# Fitting a minibinder to the Hse1 VHS domain

How do you cover a greasy patch while satisfying the charged and polar groups around it? That is the problem posed by this helical face of the VHS domain of Hse1, a vacuolar protein-sorting factor from Schizosaccharomyces pombe. All structures and effects here are computed predictions, and real binding may differ.

Our target: ATDEKNTKEKWDVIMDACDQLSSTSGDVGRNSIKFLNKRLDTANANIQLLALTLTDAIVKNCKTSIVREISSRTFTDSLLKIASDSTTHNRVRSRIAVLVNEWAEIMKKDPNMSLMQDICEKIRKLDIVDL

Our 68-residue starting binder: SSFLKKLQAEFRVKEAFESGTKAARREVLREAGAEDLAEEALDADPDVDVDLINEVRRRYMERNGIRQ

Predicted structure:
């Protein structure tokens, strides 16, 4: 009950945020993704996991124009770099592997988001094991 | 916009407690209007004291006019 209520409240906040992003200029969406990208690049596992969780919520709930920023060269390069780096906490590497696979499936029909498929294939070759 | 402010607040509070010094925590407590929590918060374990950190976040958002 407590877990379900907290999940519902989190989804309500995310859906409200996505509605606001849809009604504002592309600069706000782009700056939000840049902010998340900067946090993802921070070498702290709990910060990286939070950034990944919020990014996942955007991919699964927000309009294509905002989601496309997550498939950008800069963001996808960060995901690949972090997953490939042996000093990255395995929880983060494993979470990236799972999420990139899900995101690539979501993005596969849009040719403007093809970079996610490219890094998905590279990350699969890393054979990351969740310990 | 409200979304970017929410992101900034989430990370401001979390970063102070994950990797911040006592000085960084004290600054976030002042920004949140939560200096009454200092005795608990300055030595808090971010993996254990989740409810305390969530209260600081809640006050931070309220004081900074961020809809929750």
């Amino acid at each position: 009950a407590t877990d379900e209520k907290n999940t519902k409240e989190k989804w309500d906040v995310i859906m409200d945020a996505c509605d606001q992003l849809s009604s504002t200029s592309g600069d706000v969406g782009r700056n939000s993704i840049k902010f998340l990208n900067k946090r993802l690049d921070t070498a702290n596992a709990n910060i990286q996991l939070l950034a990944l969780t919020l990014t996942d919520a955007i991919v699964k709930n927000c309009k294509t124009s905002i989601v496309r920023e997550i498939s950008s060269r800069t963001f996808t390069d960060s995901l690949l770099k972090i997953a490939s780096d042996s000093t990255t906490h395995n929880r983060v590497r494993s979470r990236i592997a799972v999420l990139v696979n899900e995101w690539a499936e979501i993005m596969k029909k849009d040719p403007n988001m093809s970079l996610m498929q490219d890094i998905c294939e590279k990350i699969r070759k890393l054979d990351i094991v969740d310990l | 916009s409200s979304f970017l402010k929410k992101l900034q607040a989430e990370f401001r509070v979390k970063e102070a407690f994950e990797s911040g010094t006592k000085a960084a925590r004290r600054e976030v407590l002042r920004e949140a209007g939560a200096e009454d929590l200092a005795e608990e918060a300055l030595d808090a374990d971010p993996d254990v004291d989740v409810d305390l950190i969530n209260e600081v976040r809640r006050r931070y958002m309220e004081r900074n006019g961020i809809r929750q």

The binder's first helix lies along the site. Each candidate edits the running best, and residues belong to the binder unless I call them the target's.

## E to M at position 10, N to D at position 54

This pair is predicted to improve binding, and we keep it. In the first helix, E10 has no stable partner, whereas M10 reaches target V13. D54, in the fourth helix, approaches the like-charged target E9, so the hydrophobic contact seems the likelier benefit.

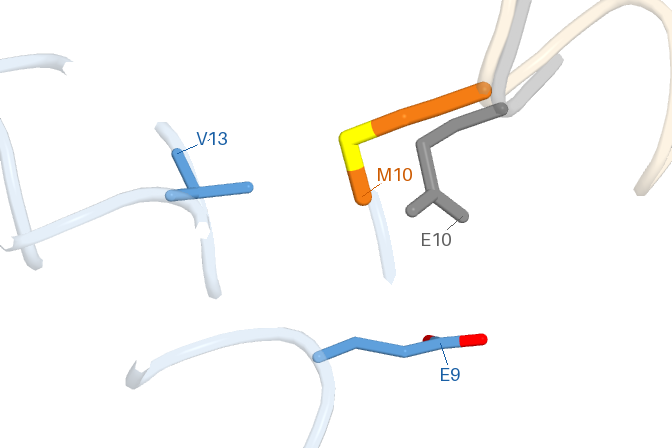
Position 10 goes from E (old, gray) to M (new, orange), with target E9 and V13 in blue. Throughout, dashed lines are the polar contacts of just the one model drawn; some don't hold up in repeat predictions, and the text doesn't count them.

## S to N at position 2, F to L at position 3, Q to K at position 8

Predicted affinity is much higher, and all three stay. S2 only grazes target Q20; N2 hydrogen-bonds to target D16. L3 covers less surface than F3 but makes a backbone hydrogen bond with target Q20, while position 8 stays against target F35. S1 also bonds to target Q20, and R57 pairs with target E9. Polar anchoring may outweigh the lost packing.

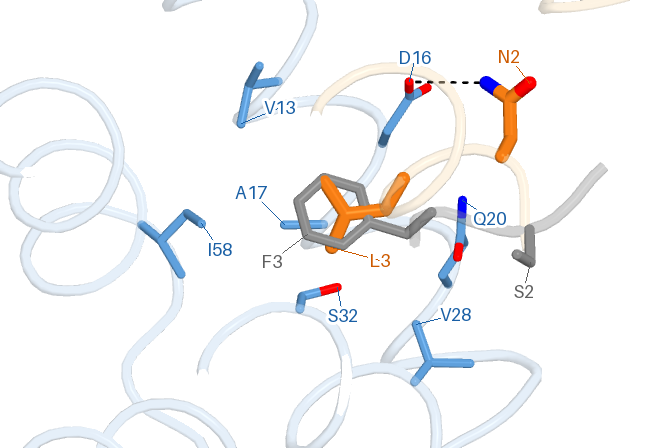
F to L at position 3 and S to N at position 2, with target D16, A17 and Q20.

## L to Q at position 4, F to A at position 11, P to D at position 46

The predicted effect is strongly negative, with no reliable placement of the binder. Alanine probably cannot replace a ring nestled among target F35, L36, I47 and L50. But L4's contact with target F35 is also at stake, and loop position 46 gains a charge.

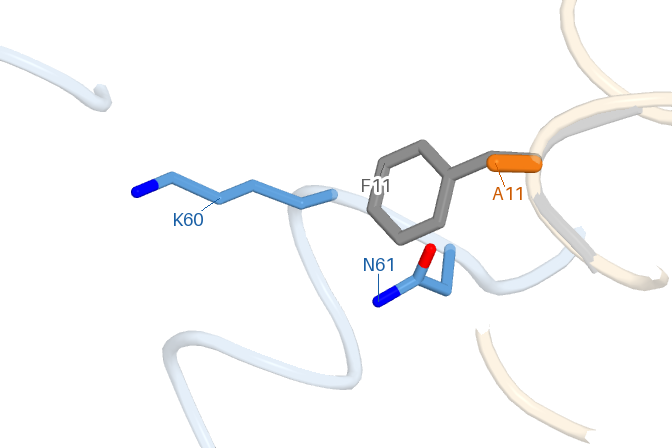
F to A at position 11, binders overlaid, with target K60 and N61.

## E to Q at position 18, S to I at position 19, T to D at position 21

Predicted affinity is essentially unchanged, so the running best stands. Q18 preserves the hydrogen bond to target N46, I19 reaches target N44, and loop position 21 remains unengaged. Contacts lost by L3 and M10 may offset the gains.

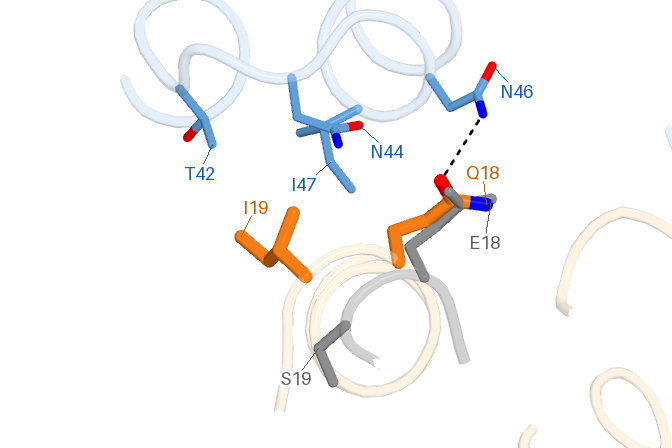
E to Q at position 18 and S to I at position 19, with target N44 and N46.

## K to I at position 6, K to L at position 8, F to L at position 11

We expect a much weaker binder, and its pose is uncertain. Isoleucine cannot reproduce K6's salt bridge to target D16, leucine may underfill F11's pocket, and position 8 loses its charge beside target F35.

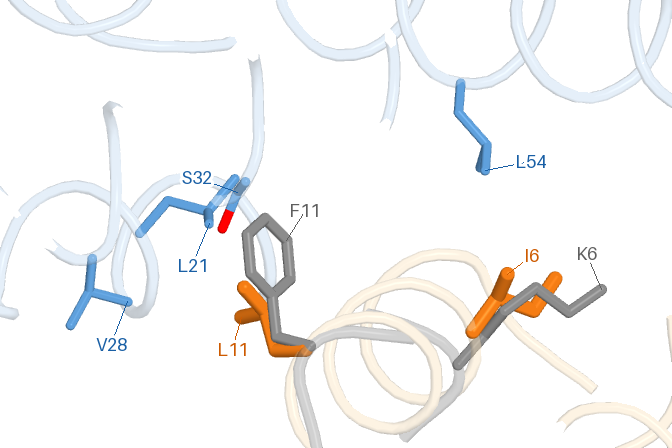
F to L at position 11 and K to I at position 6, binders overlaid, with target L21 and L54.

## L to Q at position 3, K to S at position 14

These edits are predicted to impair binding severely, leaving no dependable pose. In the running best, L3 touches target A17 and K14 lies against target I47 and L50. Both replacements plausibly offer too little nonpolar surface.

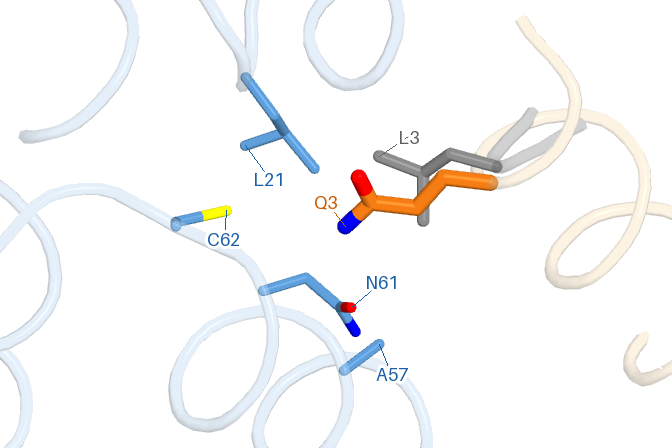
L to Q at position 3, binders overlaid, with target L21 and A57.

## E to Q at position 18, D to E at position 47

Predicted affinity is far lower, and the placement is unresolved. E18 normally bonds to target N46, and loop residue D47 pairs with target K5. Both replacements could do similar chemistry, so the contacts don't explain this.

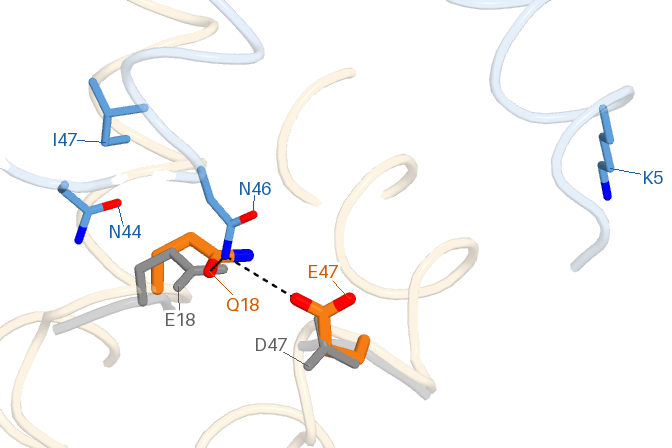
E to Q at position 18 and D to E at position 47, with target K5 and N46.

## S to I at position 19, T to D at position 21, D to E at position 47

The predicted effect is positive, giving a new running best. Position 47 trades its salt bridge with target K5 for a hydrogen bond to target N46. I19 gains target N44, while D21 stays free. Notice that each edit has already appeared alongside Q18 without a gain: context seems to matter.

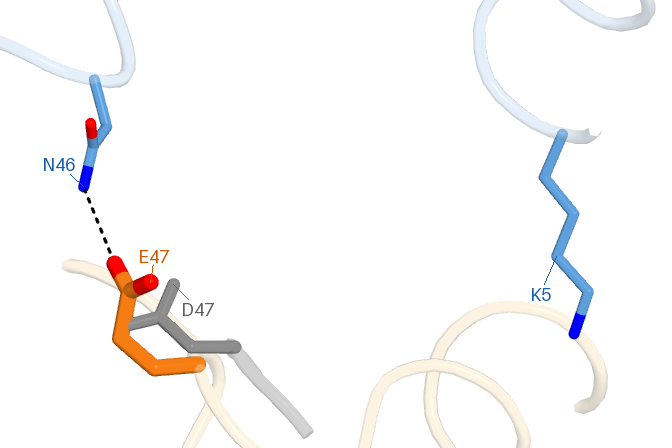
D to E at position 47, with target K5 and N46.

## L to F at position 3, D to N at position 54

The predicted effect is neutral, and neither reversion is kept. The pose shifts, and F3 reaches hydrophobic target L21, I58 and I66. That may be balanced by lost salt bridges, from D54 to target K5 and from K6 to target D16.

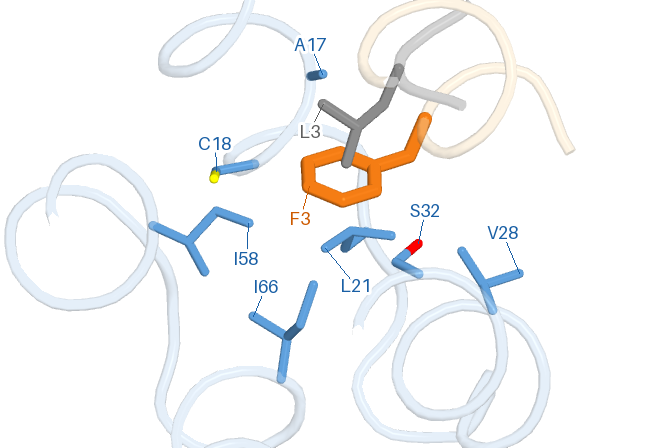
L to F at position 3, with target L21, I58 and I66.

## K to F at position 14, E to I at position 31, R to L at position 57

This candidate is expected to be a far weaker binder, without a trustworthy pose. A rigid ring may not fit where K14 meets target N46 and L50. E31, in the second helix, and R57, in the fourth, make little or no contact, but greasy replacements could disturb the fold.

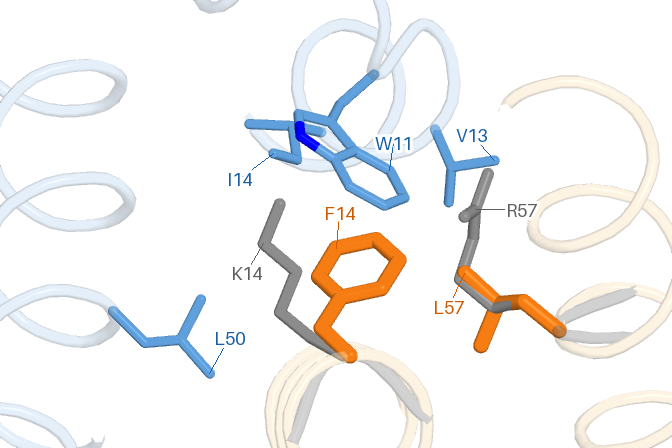
K to F at position 14 and R to L at position 57, binders overlaid, with target V13 and L50.

## L to F at position 3, E to D at position 18

Here predicted affinity is sharply lower. F3 adds target L21. The shorter D18 still bonds to target N46 but loses target I47, and E47's hydrogen bond disappears. That region may need glutamate's reach, though these changes seem small for such a drop.

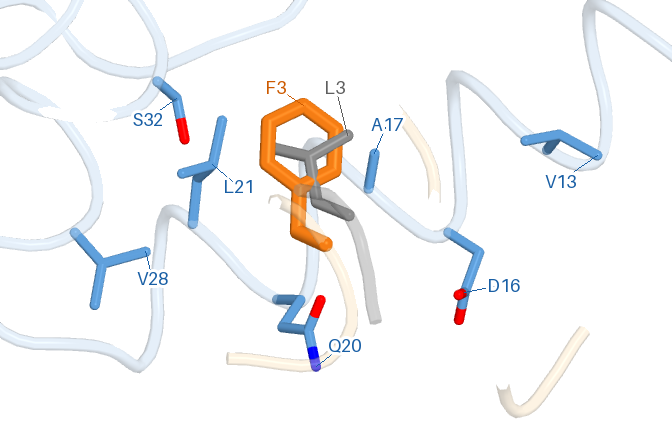
L to F at position 3, with target A17, Q20 and L21.

## N to K at position 2, L to N at position 7, E to S at position 47

Together these are predicted to impair binding greatly, and no clear pose emerges. N7 puts an amide where leucine meets target V13, F35 and L36, probably a costly burial. The hydrogen bonds from N2 to target D16 and E47 to target N46 are also at risk.

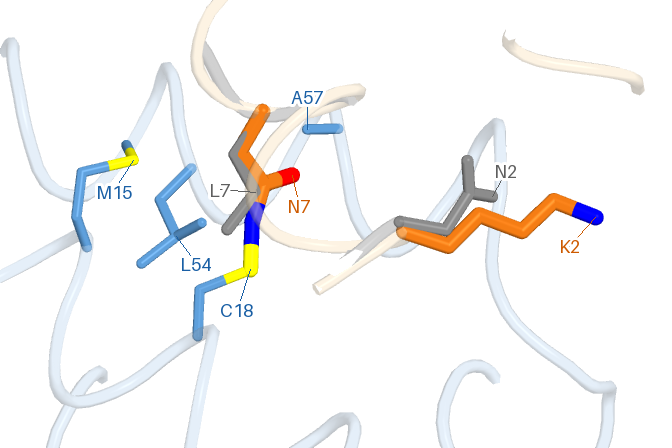
L to N at position 7 and N to K at position 2, binders overlaid, with target M15 and L54.

## N to S at position 2, E to V at position 15

We get a large negative predicted effect and an uncertain complex. Valine cannot make E15's salt bridge with target R39, and serine may be too short to replace N2 at target D16.

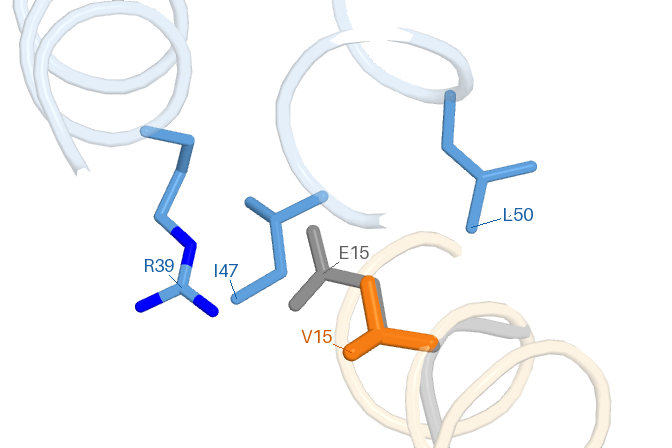
E to V at position 15, binders overlaid, with target R39 and I47.

## S to T at position 1, L to F at position 7

Predicted affinity is lower. At the chain's tip, T1 loses serine's hydrogen bond to target Q20. F7 gives up target V13 for target L54 and I58, but the broader packing apparently doesn't make up for the losses.

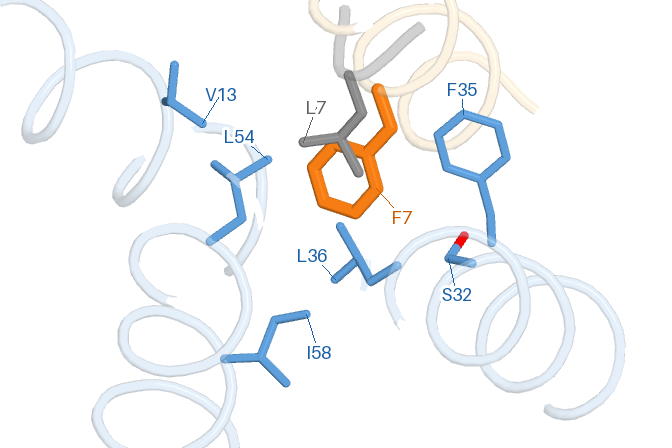
L to F at position 7, with target V13, L54 and I58.

## K to I at position 8, M to Y at position 10

A much weaker binder is expected, with no settled pose. Tyrosine may crowd the spot where flexible M10 now meets target E9 and L54. Branched isoleucine may also fit less well than lysine against target F35.

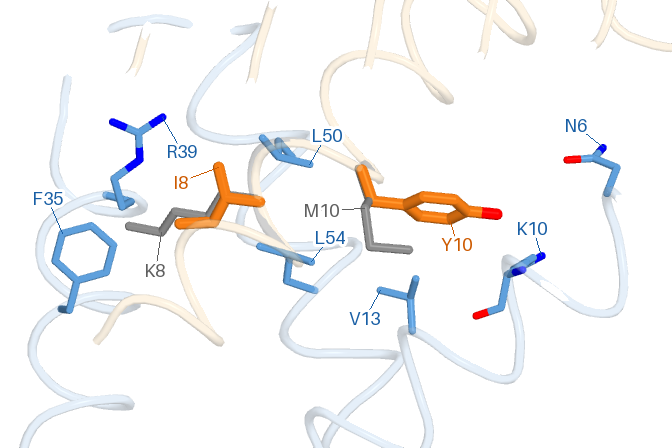
M to Y at position 10 and K to I at position 8, binders overlaid, with target F35 and L54.

## N to S at position 2, L to F at position 3, K to Q at position 8

Restoring these starting residues is predicted to impair binding. F3 reaches target I58 and Q8 retains target F35, but position 2 loses its hydrogen bonds and K6 its salt bridge. Again, anchoring around target D16 appears valuable.

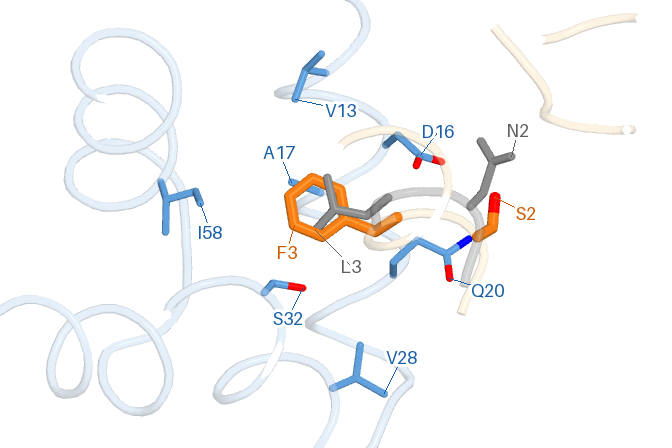
L to F at position 3 and N to S at position 2, with target D16, Q20 and I58.

## L to Q at position 4, K to I at position 8

The predicted effect is heavily negative, and the binder cannot be placed reliably. L4 and K8 both rest on target F35, so changing both may spoil the fit around that ring.

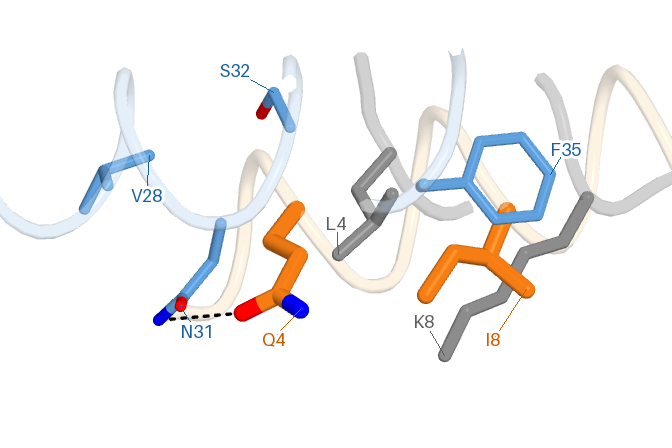
L to Q at position 4 and K to I at position 8, with target N31 and F35.

## L to S at position 4, L to F at position 7, E to T at position 15

This trio has far lower predicted affinity and no convincing pose. Serine offers target F35 less surface, F7 adds bulk nearby, and threonine has no charge for target R39. Any of these could contribute.

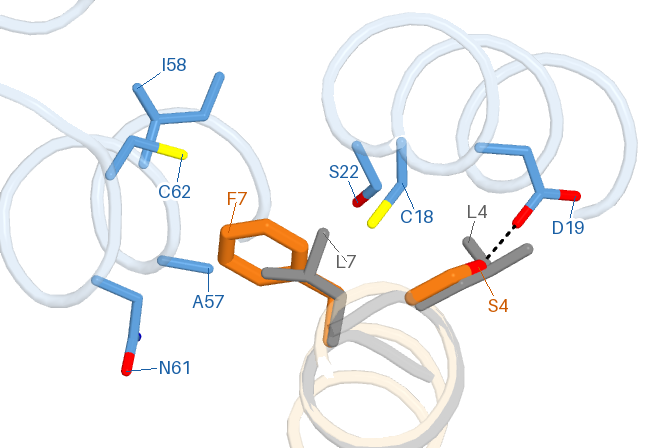
L to F at position 7 and L to S at position 4, binders overlaid, with target C18 and I58.

## F to I at position 11, E to L at position 15

The pair is predicted to impair binding badly, leaving the pose in doubt. Both original residues meet target R39 and I47. Aliphatic side chains apparently cannot stand in for that combination of ring and charge.

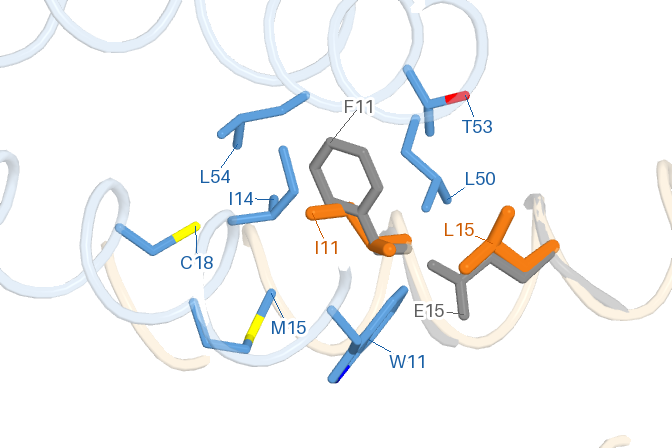
F to I at position 11 and E to L at position 15, binders overlaid, with target L50 and L54.

## What this target wants

The overall best carries N2, L3, K8, M10, I19, D21, E47 and D54. Its interface is confidently modelled, and its predicted affinity is much higher than the starting binder's.

Its sequence: SNLLKKLKAMFRVKEAFEIGDKAARREVLREAGAEDLAEEALDADPEVDVDLIDEVRRRYMERNGIRQ

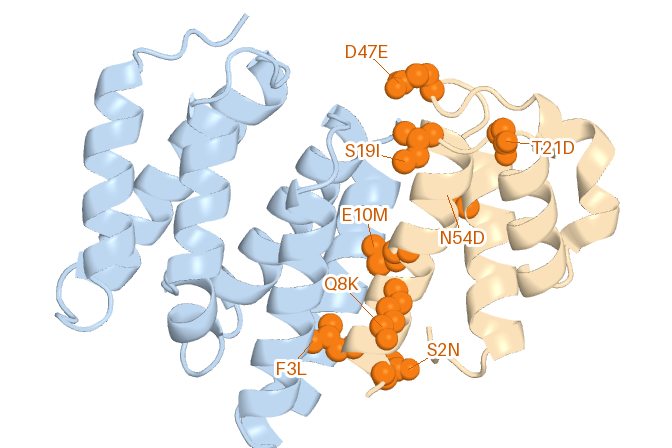
The final complex, target pale blue and binder pale orange, with changed side chains as orange spheres.

The predictions favor a helix with a hydrophobic stripe: aromatic F11 among target F35, L36, I47 and L50, leucines at positions 3, 4 and 7, and flexible M10, flanked by the long side chains of K8 and K14.

Around that stripe, they favor matched polar partners. S1, N2 and K6 engage the target's Q20 and D16, E15 pairs with target R39, E18 and E47 bond to target N46, and D54 pairs with target K5.

Because the edits come in groups, individual roles remain inferences. Still, the predictions argue against shrinking F11, making the leucines polar, or trading hydrogen bonds and salt bridges for extra hydrophobic bulk.